Q: A glutamate on one of the target's helices sits between a lysine and an arginine of the binder. The target is a cupin domain-containing protein from Sphingomonadales, and the binder is a 76-residue minibinder.

Target: MKVRRIVTGKDASGRSLVISDGPSPREMILEHTPGFVSAPLWRLEGTPDLTLGAEHDAMAAGGSMVTGAGGSSFWVITFPPDSSMADWDPVVAGPEMGEASPGIAERMEPDNPGMHQTPTVDYVTVVSGTVSLELDDGQIVDLSAGDTVVQQGARHAWRNRTDQPATISVVLLGAVT

Starting binder: SDAEEAENKRIYRKYFKQFTETLKKLAEAKEKLGKSSDGKERKKLKKLIAKLRKLSVKLMRKMKKAFPDEKPIFTV

Computed backbone of the complex, before any changes:
């Protein structure tokens, strides 16, 4: 399912309106990891600036999921089942996945696939399906649609141990460390 | 052997570091391209991006050769 992004704003008289309605300009639907969709929605390098007007699209230039302190990024990610990756070819699929997850990909661990840690506070909502949040020491939290997570810079991985796709919405807030 | 496996893991980790460094450079180049309106700069950035993409594939091949049982699965 394609992620619809509605951007609102104000006209010259201060009345509200829809500025844009469509997919993210930077959406990636992966070829070599079928069912994986990365939909970056918005990115702020710092304090939001409401003076930029209707022509401003904060995702036009792209950018990392991980910002400096005070910045933020807003993403929707769909994970196919982990089992659908049994014949996954890392030579073509790894680089593509890396491009779909800028900021996260360079923080992945060599010995523990999927595990990463970012200097961010993350607000996560499960939009559909079921995901498992893996933490240290084999801790697993199973999450269904409507469940929420506040991730305070914790080392983690997202797992889809079901036979159905799962989608999360995430805001990453760049933090001081 | 255990010694041989440990050596292969060390080689894998070396290329993994180079791969993640390449991905970081690639992300930076793509962001610069997205912000650029200068034709010469854009052309140079496009060539750099193509080069970094080829390098990332090459590094992934080296990792697979060093430790073929490892299947890196990225999540976000």
């Amino acid at each position: 399912m394609k992620v619809r992004r509605i951007v609102t704003g104000k006209d010259a008289s201060g009345r509200s309106l829809v500025i844009s309605d469509g997919p993210s300009p930077r959406e990636m639907i992966l070829e070599h990891t079928p069912g994986f969709v990365s939909a970056p929605l918005w990115r702020l390098e710092g304090t939001p600036d409401l003076t930029l007007g209707a022509e401003h699209d904060a995702m036009a230039a792209g950018g990392s999921m991980v910002t400096g302190a005070g910045g933020s990024s807003f993403w929707v990610i769909t994970f196919p089942p982990d089992s659908s990756m049994a014949d996954w070819d890392p030579v073509v699929a790894g680089p593509e996945m890396g491009e779909a997850s800028p900021g996260i990909a360079e923080r992945m661990e060599p010995d523990n696939p999927g595990m990463h840690q970012t200097p961010t506070v993350d607000y996560v909502t499960v939009v559909s399906g079921t995901v498992s949040l893996e933490l240290d020491d084999g801790q697993i939290v199973d999450l269904s649609a409507g469940d929420t997570v506040v991730q305070q810079g914790a080392r983690h991985a997202w797992r889809n141990r079901t036979d159905q796709p799962a989608t999360i919405s995430v805001v990453l807030l760049g933090a001081v460390t | 052997s255990d010694a041989e496996e440990a050596e292969n893991k060390r080689i894998y980790r070396k290329y993994f570091k180079q791969f993640t460094e390449t991905l970081k450079k690639l992300a930076e180049a793509k962001e610069k391209l997205g912000k650029s309106s200068d034709g010469k700069e854009r052309k140079k950035l496009k060539k750099l991006i193509a080069k970094l993409r080829k390098l990332s594939v090459k590094l992934m091949r080296k990792m697979k050769k060093a430790f073929p049982d490892e299947k890196p699965i990225f999540t976000v």

What kind of evidence describes this pair?

A: All structures and effects on binding here are computed predictions, not laboratory measurements. That glutamate is target Glu99, reached by Lys30 on the binder's first helix and Arg53 on its second. Each mutant is compared with the working design, the best binder so far.

Q: Binder Pro72, in the tail after the helices, grazes target Trp88, Pro90 and Pro113. Suppose p.Pro72Val were present. Would the binder be poorer?

A: No, it is predicted to be about as good. Valine only brushes target Met85, so the position probably contributes little.

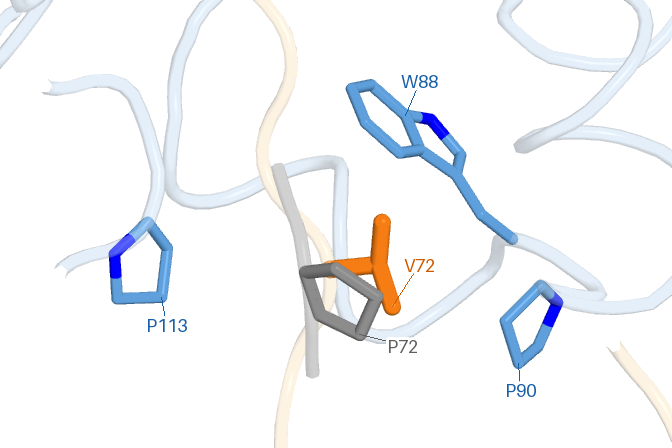
The p.Pro72Val substitution near target Trp88, Pro90 and Pro113, with the old side chain gray, the new one orange and target residues blue. Only one of the repeated predictions is pictured each time, with dashes for its possible hydrogen bonds; the discussion ignores those that don't recur across predictions.

Q: Binder Phe19 rests on target Pro95, Lys30 pairs with Glu99, and Phe74 lies against Met97 and Met108. How would p.Phe19Leu/p.Lys30Tyr/p.Phe74Met change engagement?

A: Predicted engagement weakens sharply. Leu19 loses steady contact, Met74 hardly reaches the target, and Tyr30 offers a hydrogen bond in place of the salt bridge. Lost aromatic packing and lost charge could both matter.

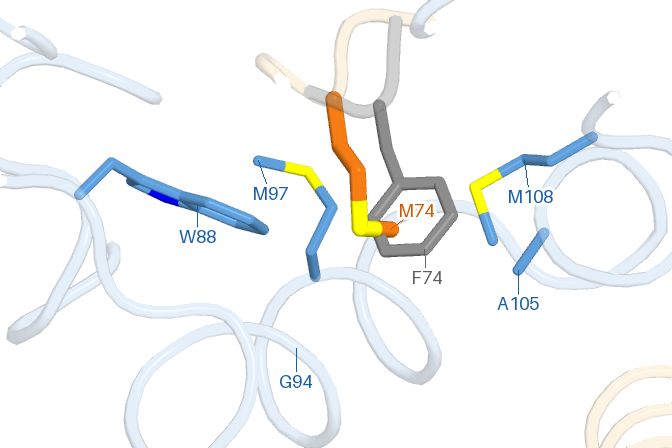
The p.Phe74Met substitution among target Trp88, Met97 and Met108.

Q: Binder Leu26 and Arg53 touch target Glu99, while Glu31 pairs with target Arg43 close to Glu45. Does p.Leu26Phe/p.Glu31Arg/p.Arg53Tyr raise, lower or preserve binding?

A: It preserves predicted binding. Phe26 still meets Glu99, and Tyr53 trades the salt bridge for contact with target Pro95 and a hydrogen bond to Glu96's backbone. Arg31 pairs with Glu45 but faces Arg43, so gains and losses may cancel.

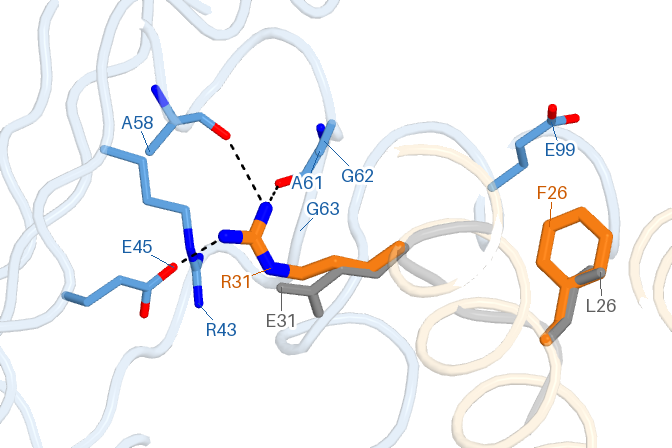
The p.Glu31Arg and p.Leu26Phe substitutions with target Arg43, Glu45 and Glu99.

Q: Binder Glu31 bridges to target Arg43, Glu70 skims Pro110, Asp111 and Pro113, and Pro72 skims Trp88. With p.Glu31Arg/p.Glu70Val/p.Pro72Ala, would the binder be poorer?

A: No, about as good in the model. Val70 and Ala72 remain peripheral, and Arg31 again pairs with target Glu45. Either charge at 31 seems to find both a partner and a repelling neighbor.

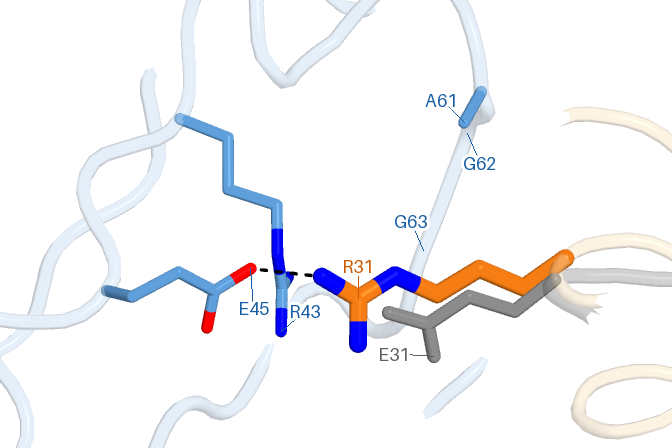
The p.Glu31Arg substitution beside target Arg43 and Glu45.

Q: Binder Glu4, early in the first helix, has no steady target contact. How would p.Glu4Asp change engagement?

A: Computed engagement is essentially unchanged. Aspartate keeps the charge and also stays clear of the target.

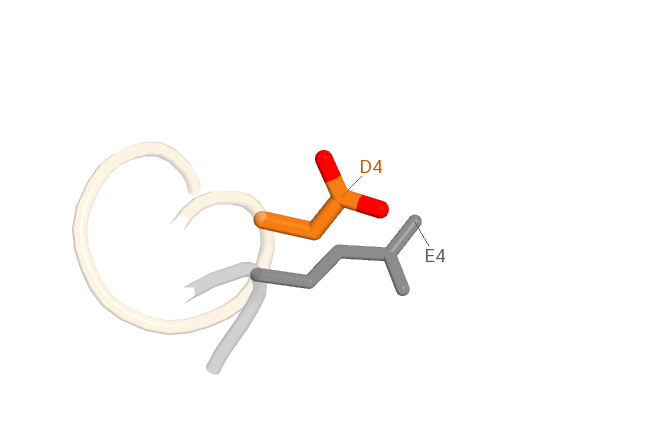
The p.Glu4Asp substitution, with no target residue close enough to draw.

Q: Binder Lys24 leans on target Glu106, Lys35 pairs with Glu45, and Arg53 with Glu99. Does p.Lys24Leu/p.Lys35Tyr/p.Arg53Tyr raise, lower or preserve binding?

A: It lowers predicted binding. Leu24 scarcely reaches Glu106, and the tyrosines touch the target without forming salt bridges. Stripping positive charge from beside these glutamates is a plausible cause, though no single substitution can be blamed.

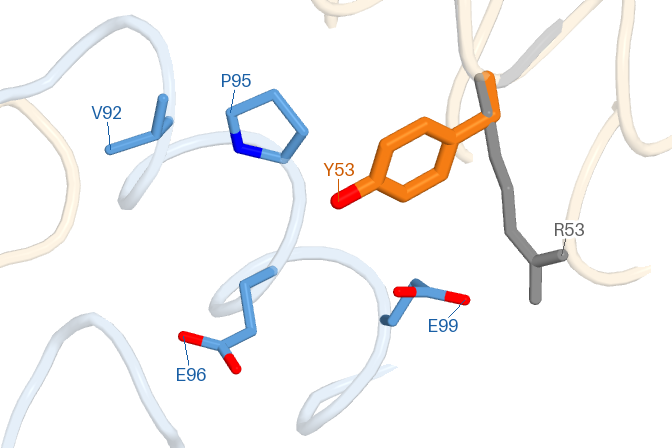
The p.Arg53Tyr substitution near target Pro95, Glu96 and Glu99.

Q: Binder Arg13 lies along target Pro110 and forms a salt bridge with Asp111. Suppose p.Arg13Met were present. Would the binder be poorer?

A: No, it is modelled as about equal. Methionine touches the same residues, suggesting that a long side chain can serve here without the charge.

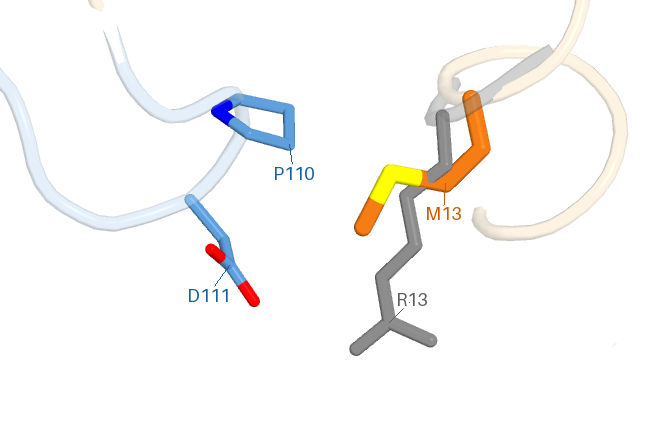
The p.Arg13Met substitution beside target Pro110 and Asp111.

Q: Binder Ile73 contacts target Met85, and its backbone hydrogen-bonds to that of Gly114. How would p.Ile73Tyr change engagement?

A: Predicted engagement stays level. Tyrosine gives up those contacts and settles against target Met97, perhaps an even exchange.

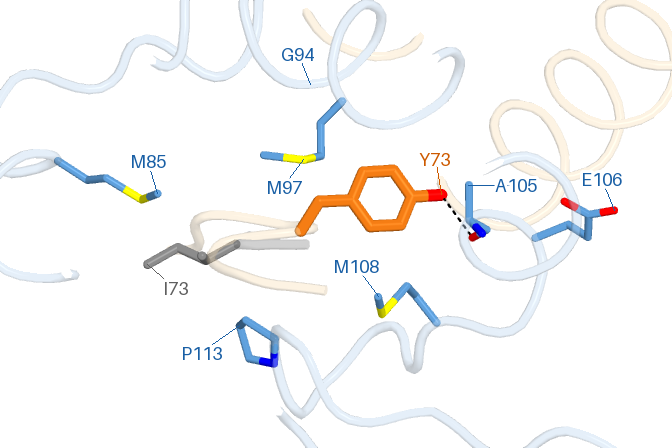
The p.Ile73Tyr substitution near target Met85 and Met97.

Q: Binder Tyr12 rests on target Pro110, Glu31 pairs with Arg43, and Lys64 pairs with Asp89 while touching Val91. Does p.Tyr12Gln/p.Glu31Lys/p.Lys64Arg raise, lower or preserve binding?

A: It lowers computed binding. Gln12 hydrogen-bonds to Pro110's backbone, Lys31 switches to target Glu45, and Arg64 meets Pro90 and Val91 without the salt bridge. Binder Arg13 and Phe16 also lose some contact with the target loop around Pro110, which may contribute.

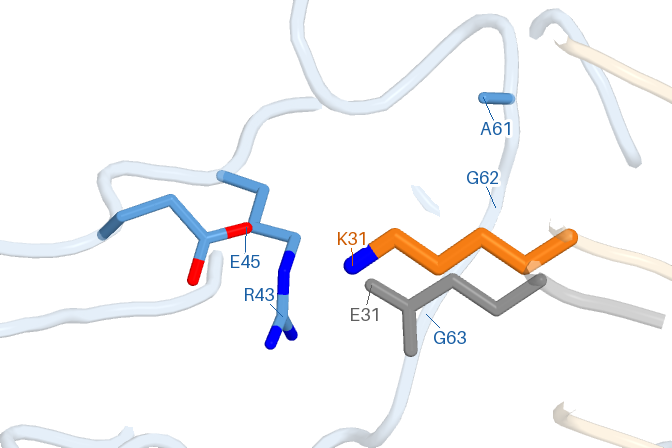
The p.Glu31Lys substitution beside target Arg43 and Glu45.

Q: Binder Ala27 grazes target Pro102, and Glu70 grazes Pro110. The terminal Val76 nestles against target Met65, Ile77 and Phe79, its backbone hydrogen-bonded to Trp158. Would p.Ala27His/p.Glu70Pro/p.Val76Pro make a poorer binder?

A: No, the prediction is about the same. His27 reaches target Glu99 and Pro102 and hydrogen-bonds to Gly98's backbone. Pro70 loses contact, and Pro76 shifts to target Phe36, Met97 and Ser101. A gain at 27 might offset a loss in the tail.

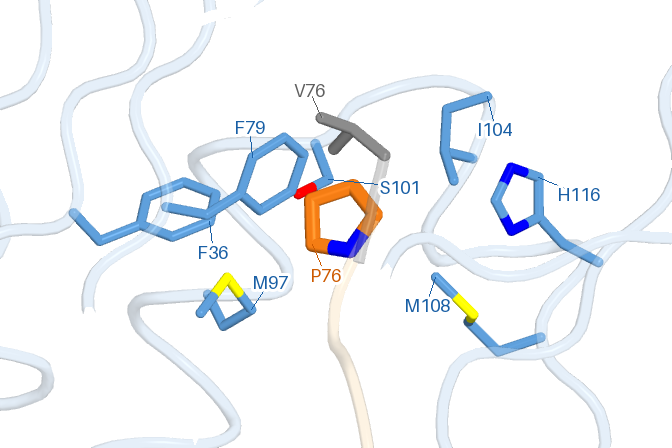
The p.Val76Pro substitution among target Phe36, Phe79, Met97 and Ser101.

Q: Binder Arg53 lies against target Glu99 in a salt bridge. How would p.Arg53His alone change engagement?

A: It weakens predicted engagement. The shorter, mostly neutral histidine only brushes target Pro95, and binder Leu26 also leaves Glu99. Arginine's reach and charge probably help, although tyrosine, which makes contacts of its own, is tolerated in one combination.

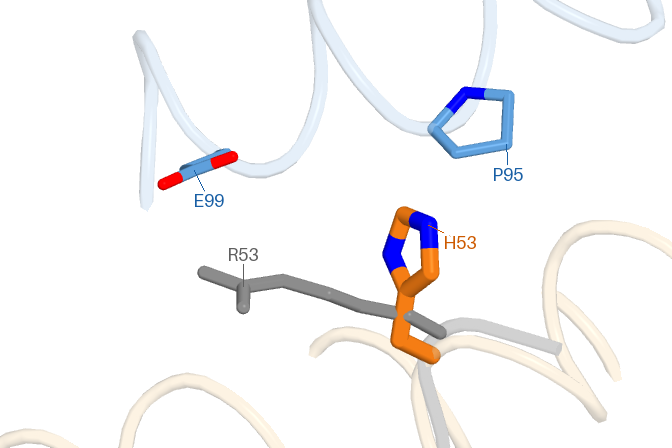
The p.Arg53His substitution near target Pro95 and Glu99.

Q: Binder Lys30 also pairs with target Glu99. Does p.Lys30Glu raise, lower or preserve binding?

A: It lowers modelled binding. Negative charge now faces negative charge, so repulsion likely replaces attraction.

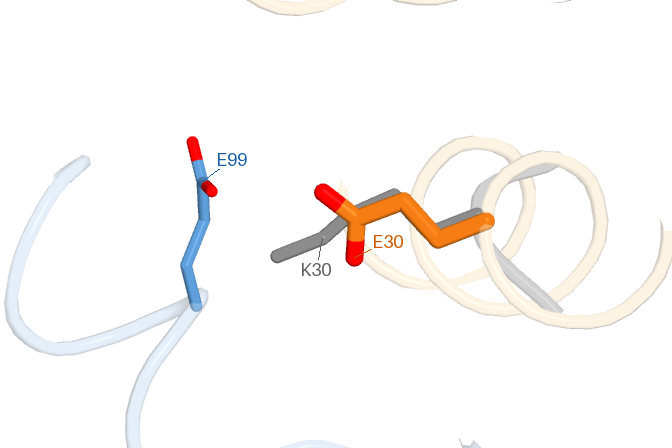
The p.Lys30Glu substitution beside target Glu99.

Q: Binder Ala27 skims target Pro102, Lys64 pairs with Asp89, and Val76 sits against Met65, Ile77 and Phe79. Suppose p.Ala27His/p.Lys64Leu/p.Val76Ile were present. Would the binder be poorer?

A: No, it is predicted to be better, and becomes the working design. His27 hydrogen-bonds to target Glu106 and the backbones of Gly98 and Glu99. Leu64 covers target Pro90 and Val91, and Ile76 meets Met65, Ile77 and Ser101. Added hydrogen bonds and nonpolar packing plausibly help, but the credit cannot be divided.

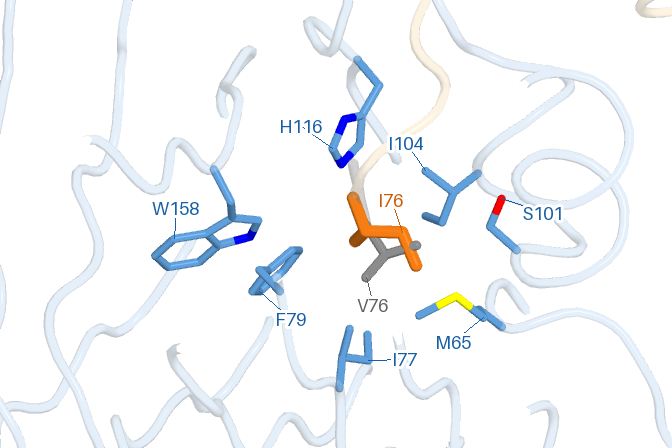
The p.Val76Ile substitution among target Met65, Ile77, Phe79 and Ser101.

Q: Binder Phe16 spans target Met108, Glu109 and Pro110, Lys30 pairs with Glu99, and Gly34 grazes Arg26 and Ala61. How would p.Phe16Leu/p.Lys30His/p.Gly34Ala change engagement?

A: Predicted engagement weakens greatly. Leu16 moves to target Glu106, His30 keeps just a hydrogen bond to Glu99, and Ala34 brushes Ala60. Binder Arg13 also lets go of Pro110 and Asp111. Losing both the ring and the charge is a likely cause.

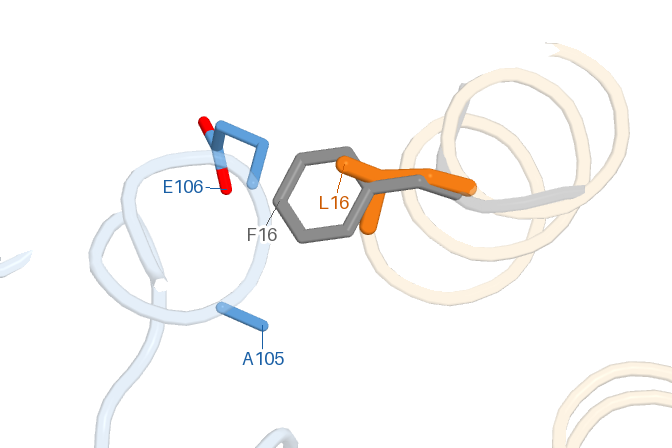
The p.Phe16Leu substitution near target Ala105 and Glu106, with the old binder laid onto the new pose.

Q: In this working design, binder Pro72 has no steady target contact. Does p.Pro72Val now raise, lower or preserve binding?

A: It preserves predicted binding. Valine just skims target Pro90, again suggesting a permissive position.

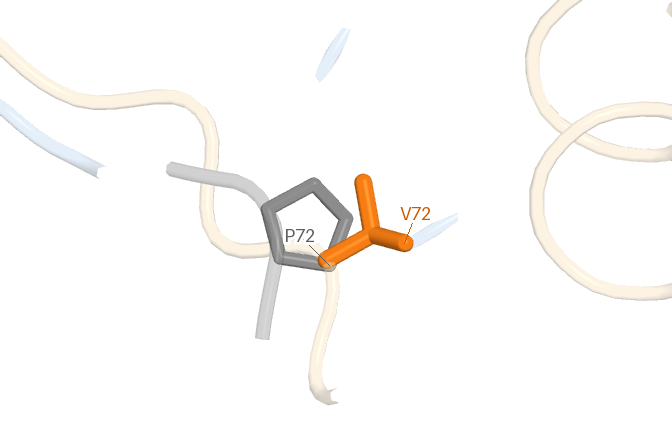
The p.Pro72Val substitution, with no target residue close enough to draw.

Q: Binder Arg13 meets target Pro110 and Asp111, Arg61 touches Val91, and Ile76 contacts Met65, Ile77 and Ser101. Would p.Arg13Asn/p.Arg61Phe/p.Ile76Ser make a poorer binder?

A: Yes, a far poorer one in the model. Phe61 still touches Val91, but Asn13 hardly reaches its partners, and Ser76 only grazes target Phe79 and Trp158. Shorter polar side chains probably leave the loop and the hydrophobic pocket poorly covered.

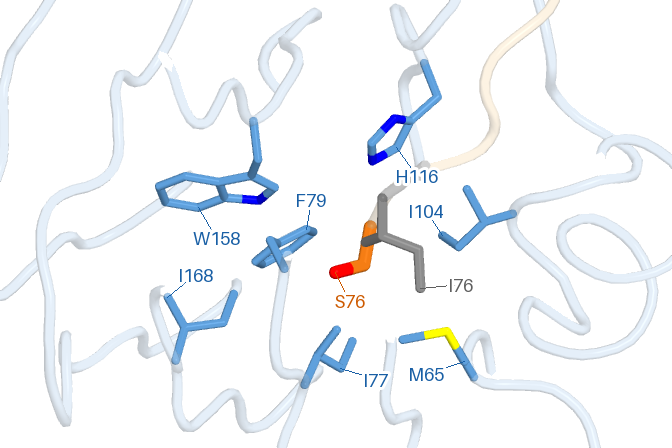
The p.Ile76Ser substitution among target Met65, Ile77, Phe79 and Trp158.

Q: Binder Lys24 leans on target Glu106. How would p.Lys24Arg change engagement?

A: Expected engagement is about the same. Arginine keeps the contact, length and charge, which likely explains the tie.

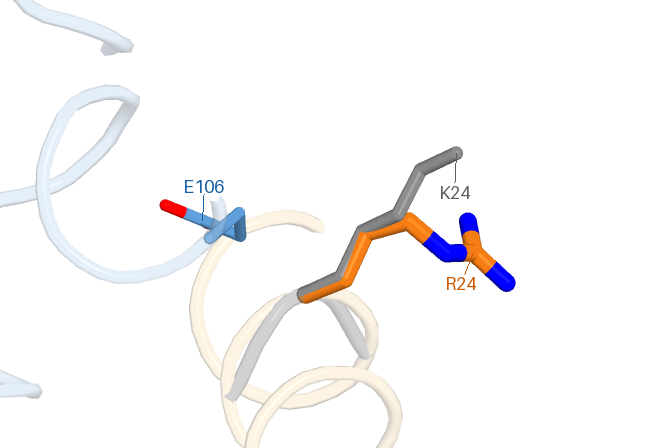
The p.Lys24Arg substitution beside target Glu106.

Q: Binder Phe67, just past the second helix, has no steady target contact. Does p.Phe67Lys raise, lower or preserve binding?

A: It raises predicted binding and is carried forward. Lysine makes no steady contact either, so direct contacts do not explain the gain. The tail may settle differently, since binder Ile73 now touches target Gly114 and the backbone of Phe74 hydrogen-bonds to target Ser101.

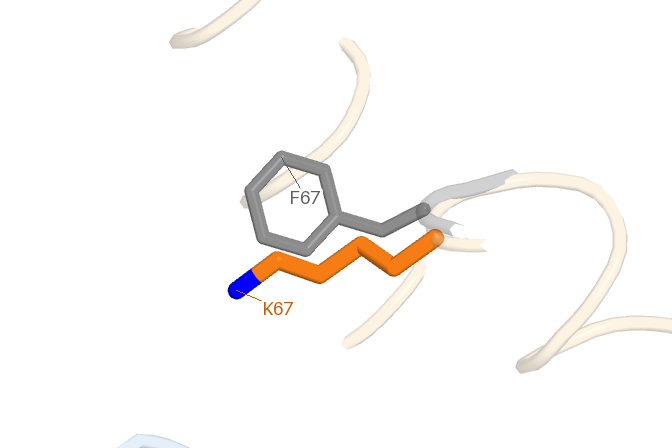
The p.Phe67Lys substitution, with no target residue close enough to draw.

Q: Which design is best overall?

A: The one carrying p.Ala27His/p.Lys64Leu/p.Phe67Lys/p.Val76Ile. It is predicted to bind far better than the starting binder, with a confidently modelled interface.

Final binder: SDAEEAENKRIYRKYFKQFTETLKKLHEAKEKLGKSSDGKERKKLKKLIAKLRKLSVKLMRKMLKAKPDEKPIFTI

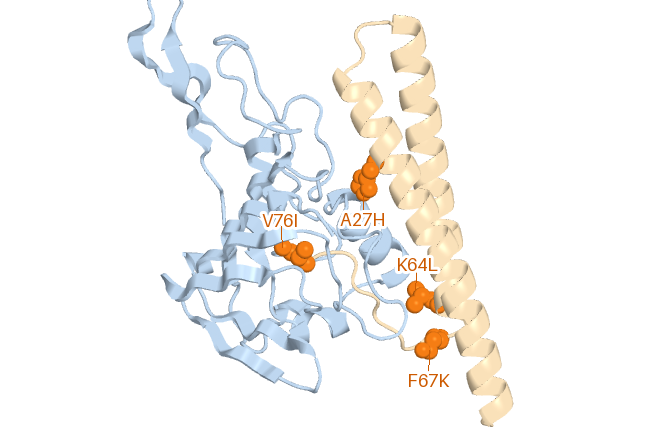
The whole final complex, with the target pale blue, the binder pale orange and side chains that differ from the start as orange spheres.

Q: What does this target want from a binder?

A: The predictions favor positive side chains at binder positions 30 and 53, flanking target Glu99, with His27 hydrogen-bonding nearby. They favor a long side chain at 13 and apparently an aromatic ring at 16 against the target's Pro110 loop. Nonpolar contact comes from binder Phe19, Val57, Met60 and Leu64 along target Pro90 to Pro95, and from Phe74 against target Met97 and Met108. Binder Ile76 fills the pocket lined by target Met65, Ile77, Phe79 and Trp158. Away from the contacts, lysine is preferred to phenylalanine at binder position 67, while 4, 70 and 72 tolerate the changes tried.

The predictions disfavor glutamate at binder position 30 and histidine at 53. Neutralizing 30, replacing the rings at 16, 19 or 74, and putting short polar residues at 13 or 76 also look risky, though that evidence comes only from combined substitutions.